The target is small ribosomal subunit protein bS16 from a Planctomycetota bacterium.

Target sequence: MSVKIRLTRTGRRNRACFRLVAIDSRNPRDGRVLENLGLYDPVAARVDDQLRLNGERIIEWVKNGAILSETAASLCRRSGIEIPKKEKKRKARKRKPSAELTAKREARDRGLYKAKKERREARIAAKKAAAAAESEGNGES

Starting minibinder: SKKAARRELRARFRIFMMVIREIMRQLREEKEGGGDEDEIEEERREMEEFADMMEARYLRQLKALQ

This is the structural model for those sequences.
Amino acid sequence: MSVKIRLTRTGRRNRACFRLVAIDSRNPRDGRVLENLGLYDPVAARVDDQLRLNGERIIEWVKNGAILSETAASLCRRSGIEIPKKEKKRKARKRKPSAELTAKREARDRGLYKAKKERREARIAAKKAAAAAESEGNGES
Amino acid sequence: SKKAARRELRARFRIFMMVIREIMRQLREEKEGGGDEDEIEEERREMEEFADMMEARYLRQLKALQ
Repeated sequence: MSVKIRLTRTGRRNRACFRLVAIDSRNPRDGRVLENLGLYDPVAARVDDQLRLNGERIIEWVKNGAILSETAASLCRRSGIEIPKKEKKRKARKRKPSAELTAKREARDRGLYKAKKERREARIAAKKAAAAAESEGNGES
Repeated sequence: SKKAARRELRARFRIFMMVIREIMRQLREEKEGGGDEDEIEEERREMEEFADMMEARYLRQLKALQ
């Protein structure tokens, strides 16, 4: 059985909350929640009410082979939960050629992100300029 | 101290954005898995609006701590 620990959206349309759940990865689309492991409520007024995790159960799932998402790991770290690492031969995946390909891909993606950001900023500036021109034409005359 | 409060606020917002990115990734995967594109796009849009609202709150809170 392969189990993943990840976040899932819950709450109302206008007030999203997120649960940390253990899910059976055999059914990734409609996978049944095996256990509710905590709640992240970013809207909560109190800081202490924003993040509540069941660290003991999370650790138990990880010891039994559950795969923790990067975001879930960050939440655990912030809550002070020590996640045991399952040691695998990372050297077996090495040095790999895909590390070079990954770096090349990330550099390309960084450029695409920069261009996308520039287009977004240009769109916003054009919108602002259009609004300013409309005000001059309508209000000042 | 205000400096410590600002640092904590930034850390919380960073975590919030990580969560949003994770949800967006899941929606993308669901779309590629053959989910209903109209429902997925609507949920994506709702999450984007929620993130924008929370960013606006974050910026106001950050300004109040200056």

All structures and binding effects here are computed predictions, not measurements.

Is the Phe13Tyr, Val19Thr, Asp52Ala, Ala64Pro mutant worth pursuing for binding?

Result: Yes, it is predicted to bind better, and it becomes the working design. Of the edited residues, only position 19, in the binder's first helix, steadily touches the target. Threonine keeps valine's packing against target Leu7, Phe18 and Tyr40 but loses Thr71. Nearby, binder Ile15 gains target Leu75, Met18 gains Glu70, and Phe16 forms a backbone hydrogen bond to Tyr40. The helix may sit more snugly, though no single edit can be credited.

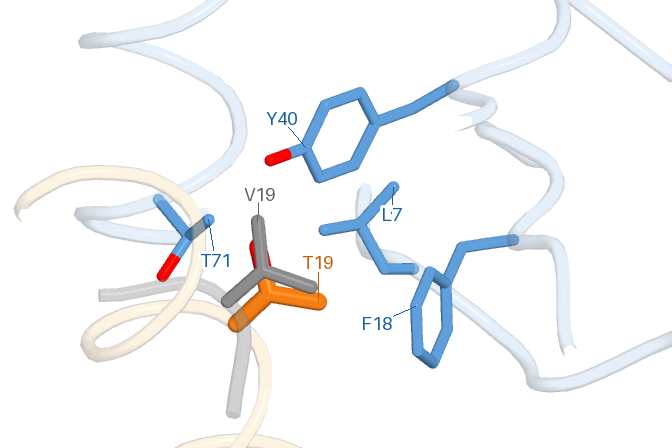
Val19Thr beside target Leu7, Phe18, Tyr40 and Thr71, with the old side chain gray, the new one orange and target residues blue. Throughout, dashed lines are the polar contacts of just the one model drawn; some don't hold up in repeat predictions, and the text doesn't count them.

Does the Glu8Tyr, Glu29Asp, Glu43Lys, Phe50Met mutant outperform the working design?

Result: No, it underperforms in the prediction. Binder position 8 loses its salt bridge to target Arg78. In the second helix, Met50 reaches target Ala16 and Phe18 but not Pro42 and Val43, which the broader phenylalanine ring also covered. Either loss could matter.

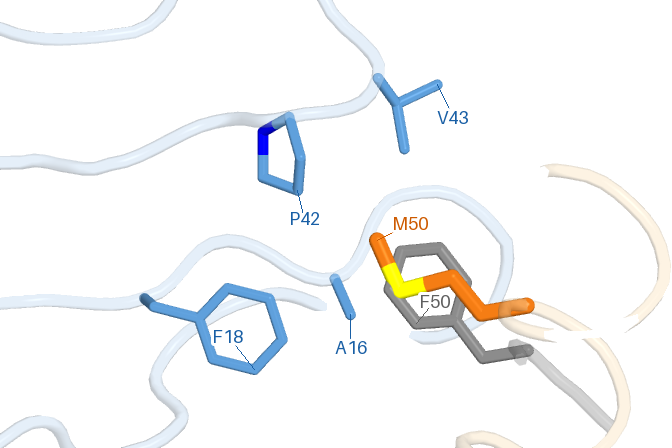
Phe50Met with target Ala16, Phe18, Pro42 and Val43.

What do Phe16Met and Ile23Asn do to target engagement?

Result: Predicted engagement is far weaker, and the binder cannot be placed reliably. In the working design, Phe16 rests on target Pro42, and Ile23 on Thr8 and Phe18. A polar asparagine probably suits that aromatic neighbor poorly, but the methionine may share the blame.

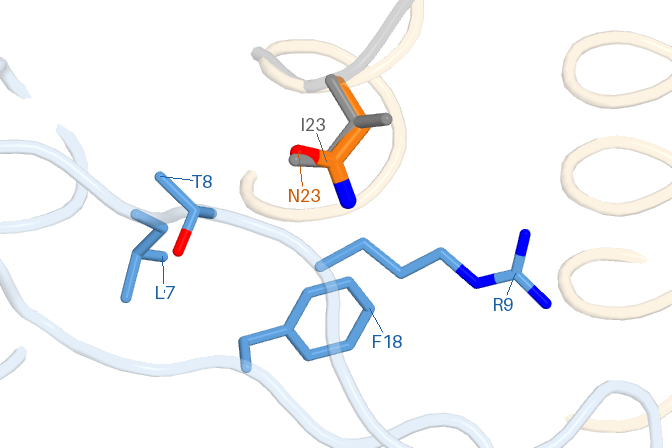
Ile23Asn overlaid on the working design's pose, near target Leu7, Thr8, Arg9 and Phe18.

Is the Lys2Arg, Glu30Tyr mutant worth taking further?

Result: Yes, modelled binding improves, and this becomes the working design. Binder Glu30 formed a salt bridge with target Arg29 but also lay near the negative target Asp30. Tyrosine still lies against Arg29 and removes that repulsion, which may outweigh the lost bridge. Position 2 has no lasting contact before or after, though its effect is not isolated.

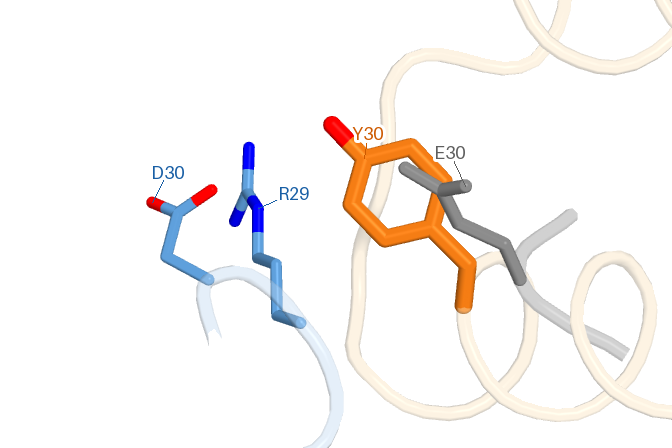
Glu30Tyr beside target Arg29 and Asp30.

Does the Phe16Val, Gly33Ala mutant beat the working design?

Result: No, it is predicted to bind worse. Binder Val16 keeps the contacts with target Tyr40 and Pro42, while position 33 stops brushing target Arg29. The second helix gains salt bridges, but its Met54 loses target Pro42 and its Arg57 loses a hydrogen bond to the Val43 backbone. That shift may be the cost, though its cause is unclear.

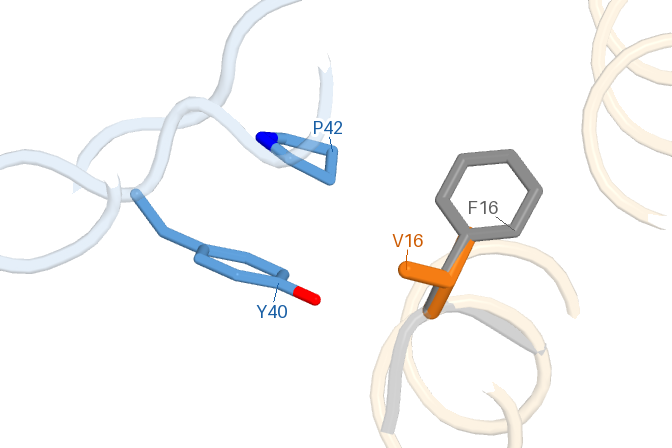
Phe16Val with target Tyr40 and Pro42.

How do Glu22Phe, Gln26Trp, Asp36Tyr and Met54Val affect engagement?

Result: Engagement is expected to be far weaker, and the binder adopts a different pose. Binder Glu22 hydrogen-bonded to target Ser69, Thr71 and the Leu7 backbone, which phenylalanine's side chain cannot do. Trp26 keeps a bond to Leu7, and Tyr36, in the binder's loop, leans on target Arg29, but the shorter Val54 no longer reaches Pro42 and Val43. Added aromatic packing apparently cannot replace what is lost.

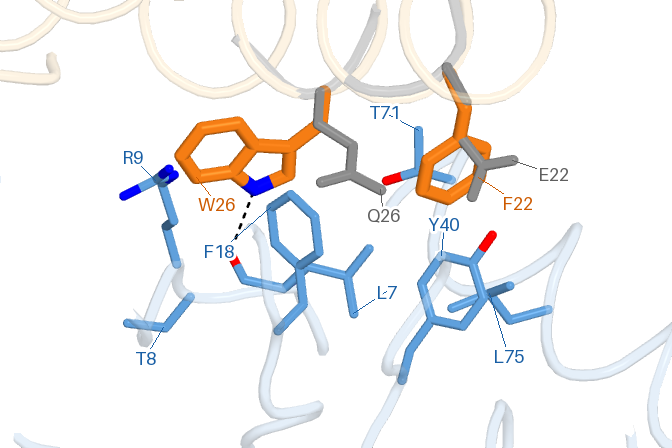
Glu22Phe and Gln26Trp, with the old binder overlaid on the new pose, near target Leu7, Arg9, Phe18, Tyr40, Thr71 and Leu75.

Is the Glu29Asp, Gly33Ala mutant worth pursuing?

Result: Not for binding, which is predicted to be about the same. Binder position 29 stays clear of the target, and position 33 only grazes target Arg29 with either residue. Small edits at this fringe seem to matter little.

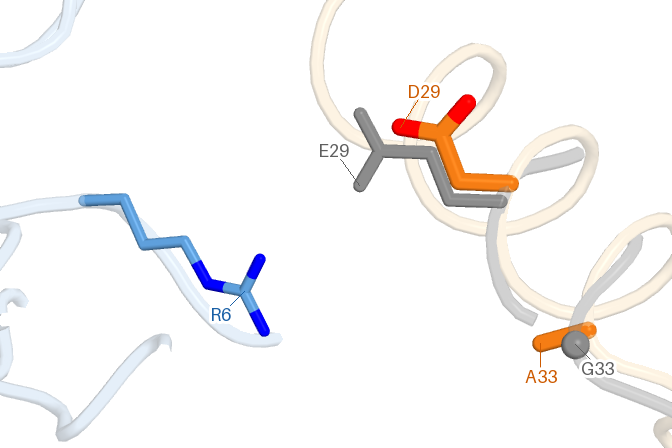
Gly33Ala and Glu29Asp, shown with target Arg6.

Does the Ala5Met, Gly33Ala mutant outperform the working design?

Result: No, the two perform alike in the model. Binder position 5 remains out of contact. Ala33 now touches target Pro28, and binder Glu43 pairs with target Arg29, but these peripheral additions bring no clear benefit.

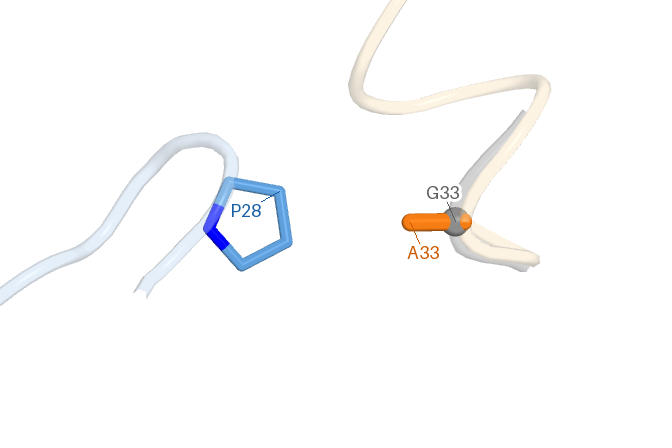
Gly33Ala near target Pro28, with the old binder overlaid on the new pose.

What follows for engagement from Met18Gln and Thr19Trp?

Result: Predicted engagement falls sharply, with no dependable binding arrangement. Binder Met18 lay along target Glu70, Thr71 and Ser74, while Thr19 nestled against Leu7, Phe18 and Tyr40. Tryptophan is probably too large for that space, and glutamine offers less nonpolar surface than methionine.

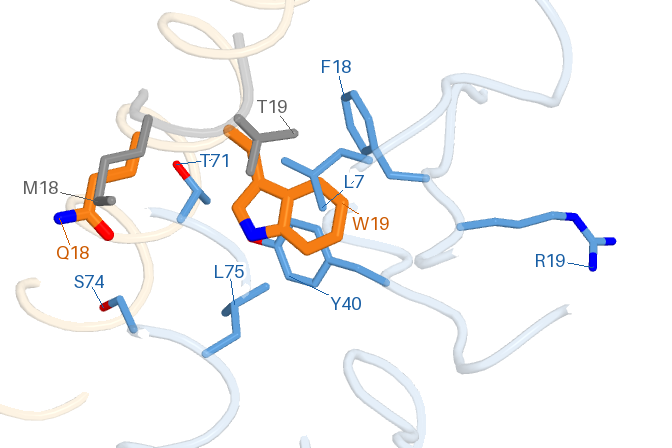
Thr19Trp and Met18Gln among target Leu7, Phe18, Tyr40, Thr71 and Ser74.

Is the Glu46Pro, Phe50Arg mutant a promising route to better binding?

Result: No, it is predicted to bind far worse. Binder position 46 loses its salt bridge to target Arg9 and its contact with Arg13, and proline may also distort the helix. Arg50 retains only target Ala16, plausibly because a charged side chain is a poor match for nonpolar Phe18, Pro42 and Val43.

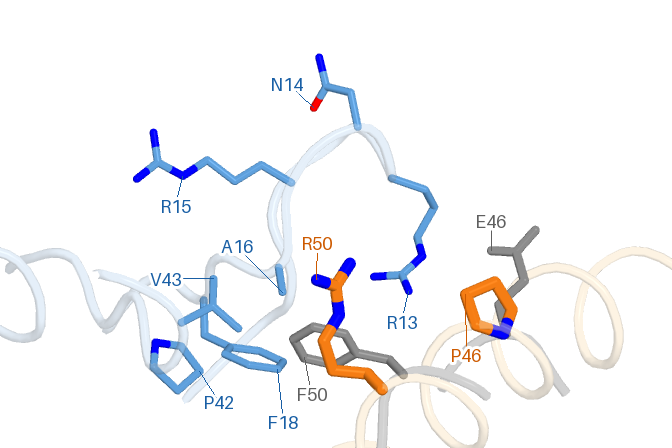
Phe50Arg and Glu46Pro with target Arg13, Ala16, Phe18, Pro42 and Val43.

Does the Ile15Arg, Tyr30Ile, Met54His, Glu55Ala mutant do better than the working design?

Result: No, it does far worse computationally, and its position on the target is uncertain. Binder Ile15 fitted against target Tyr40, Leu75 and Arg78, so arginine would bring positive charge to a largely nonpolar spot beside another arginine. The edits also replace Tyr30, on target Arg29, and Met54, on Pro42 and Val43, so the cause cannot be singled out.

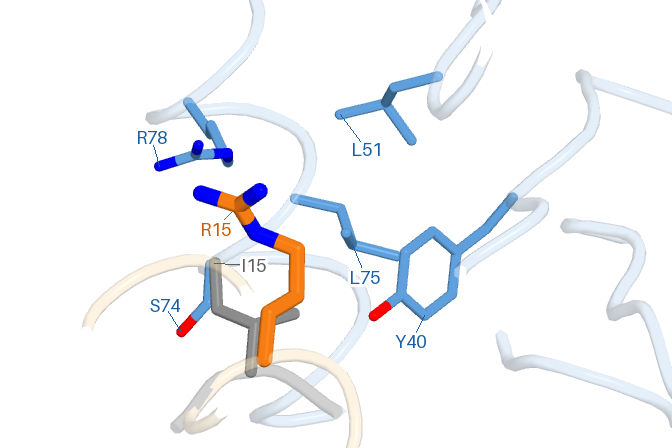
Ile15Arg overlaid on the working design's pose, near target Tyr40, Leu75 and Arg78.

What is the consequence of Glu8Asp, Phe16Val, Arg25Gln and Tyr30Glu for engagement?

Result: Probably little change, according to the prediction. Yet binder Asp8 misses the salt bridge to target Arg78, Val16 only skims Tyr40 and Pro42, Glu30 makes no stable contact, and Phe50 loses Pro42. The contacts do not explain this tolerance. It suggests that Glu8, Phe16 and Tyr30 are not essential, and it cautions against crediting tyrosine alone for the earlier gain.

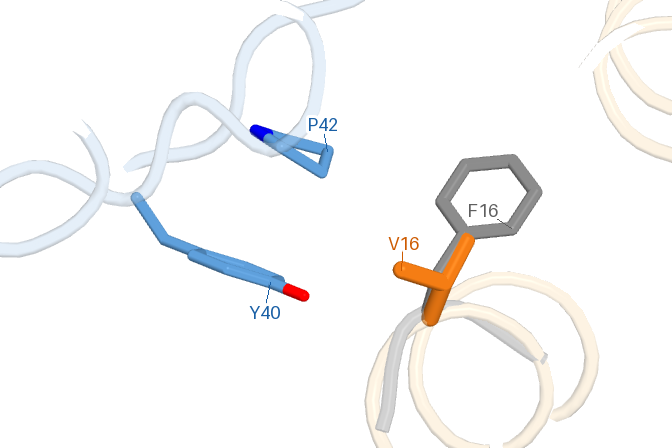
Phe16Val beside target Tyr40 and Pro42.

Is the Glu46Gln, Phe50Tyr mutant worth pursuing?

Result: No, its modelled binding is worse. Binder Gln46 reduces the salt bridge with target Arg9 to a neutral hydrogen bond. Tyr50 gains a hydrogen bond to the target's Ala16 backbone but loses Pro42. Both the charge and the purely nonpolar ring may be valuable here.

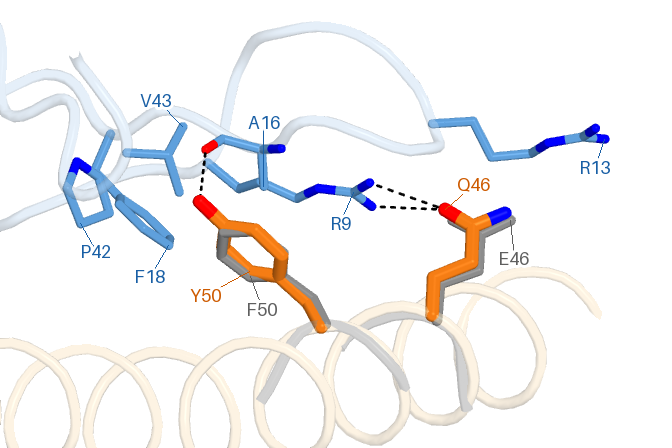
Phe50Tyr and Glu46Gln, with the old binder overlaid on the new pose, near target Arg9, Arg13, Ala16, Phe18, Pro42 and Val43.

Does the Phe16Trp, Glu22Arg, Gly33Phe, Phe50Asn mutant outperform the working design?

Result: No, it falls far short in the prediction, which finds no convincing placement. Binder Arg22 reverses the charge of the residue that bonded to target Leu7, Ser69 and Thr71. Small, polar Asn50 is unlikely to cover the patch around target Phe18 and Pro42, and the added bulk at binder positions 16 and 33 may contribute too.

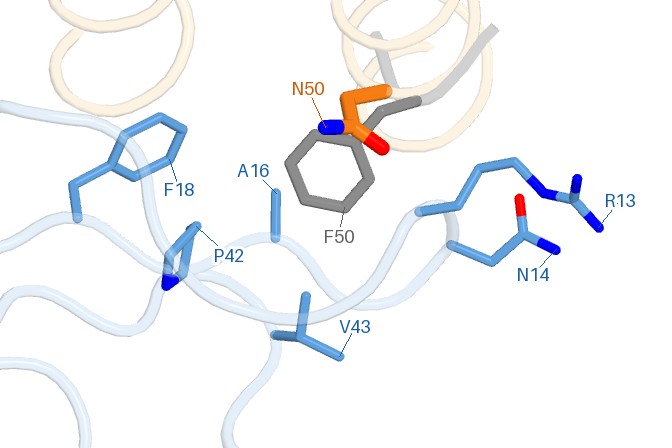
Phe50Asn overlaid on the working design's pose, near target Ala16, Phe18, Pro42 and Val43.

How does engagement respond to Ile15Thr, Tyr30Glu, Gly35Gln and Met47Trp?

Result: It is predicted to weaken greatly, leaving the binding mode unresolved. Binder Thr15 offers less nonpolar surface to target Tyr40 and Leu75, while Trp47 may crowd Arg9 and Phe18, where methionine fitted. These are likelier causes than the outlying Gln35 or the previously tolerated Glu30.

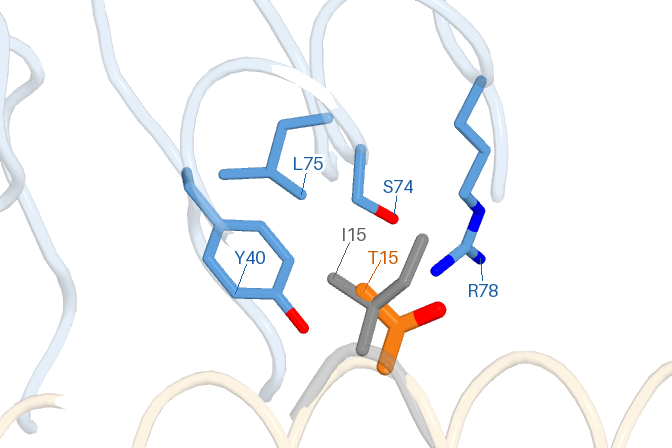
Ile15Thr with target Tyr40, Ser74, Leu75 and Arg78.

Is the Thr19Ile, Met47Glu mutant worth taking further?

Result: No, computed binding is far worse. Binder Ile19 touches the same target residues as the original valine, but Ile15 loses target Leu75, and Phe16 and Met18 lose their backbone hydrogen bonds. Binder Glu47 gains a salt bridge to target Arg9 while giving up Phe18. Extra bulk at 19 may displace the first helix, or charge at 47 may spoil the nonpolar contact.

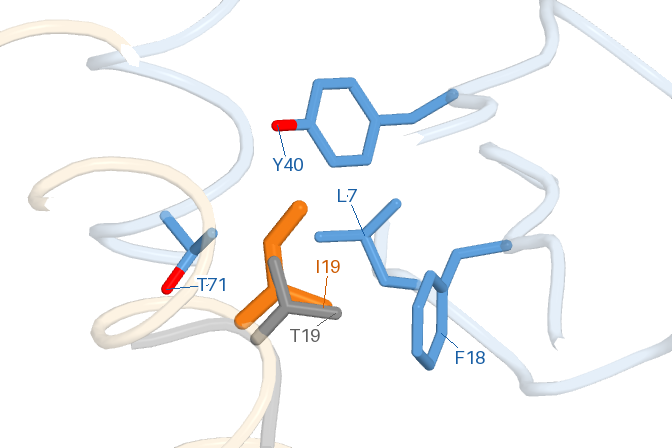
Thr19Ile among target Leu7, Phe18, Tyr40 and Thr71.

The best design overall carries Lys2Arg, Phe13Tyr, Val19Thr, Glu30Tyr, Asp52Ala and Ala64Pro. It is predicted to bind better than the starting design, with a confidently modelled interface.

Final sequence: SRKAARRELRARYRIFMMTIREIMRQLREYKEGGGDEDEIEEERREMEEFAAMMEARYLRQLKPLQ

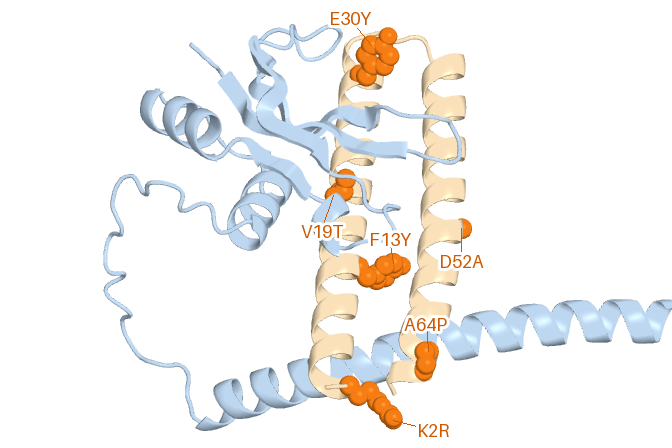
The final complex, with the target pale blue, the binder pale orange and side chains that differ from the start as orange spheres.

The predictions favor a binder whose two helices cover the target's nonpolar surface around Leu7, Phe18, Tyr40, Pro42, Val43 and Leu75. On the first helix, that means hydrophobic Ile15, Met18 and Ile23, with a compact residue such as threonine at 19. On the second, it means flexible Met47 and Met54 and the ring of Phe50. Every mutant replacing Phe50 fares worse, though each carries other edits too.

The favored polar contacts are binder Glu22 with target Ser69, Thr71 and the Leu7 backbone, binder Gln26 with that same backbone, and binder Glu46 with target Arg9. Binder positions 8, 16, 29, 30 and 33 appear more forgiving. The predictions argue against charged or strongly polar residues at 15, 23, 47 and 50, bulky ones at 19 and 47, and trading central packing for an extra salt bridge, even on this arginine-rich target.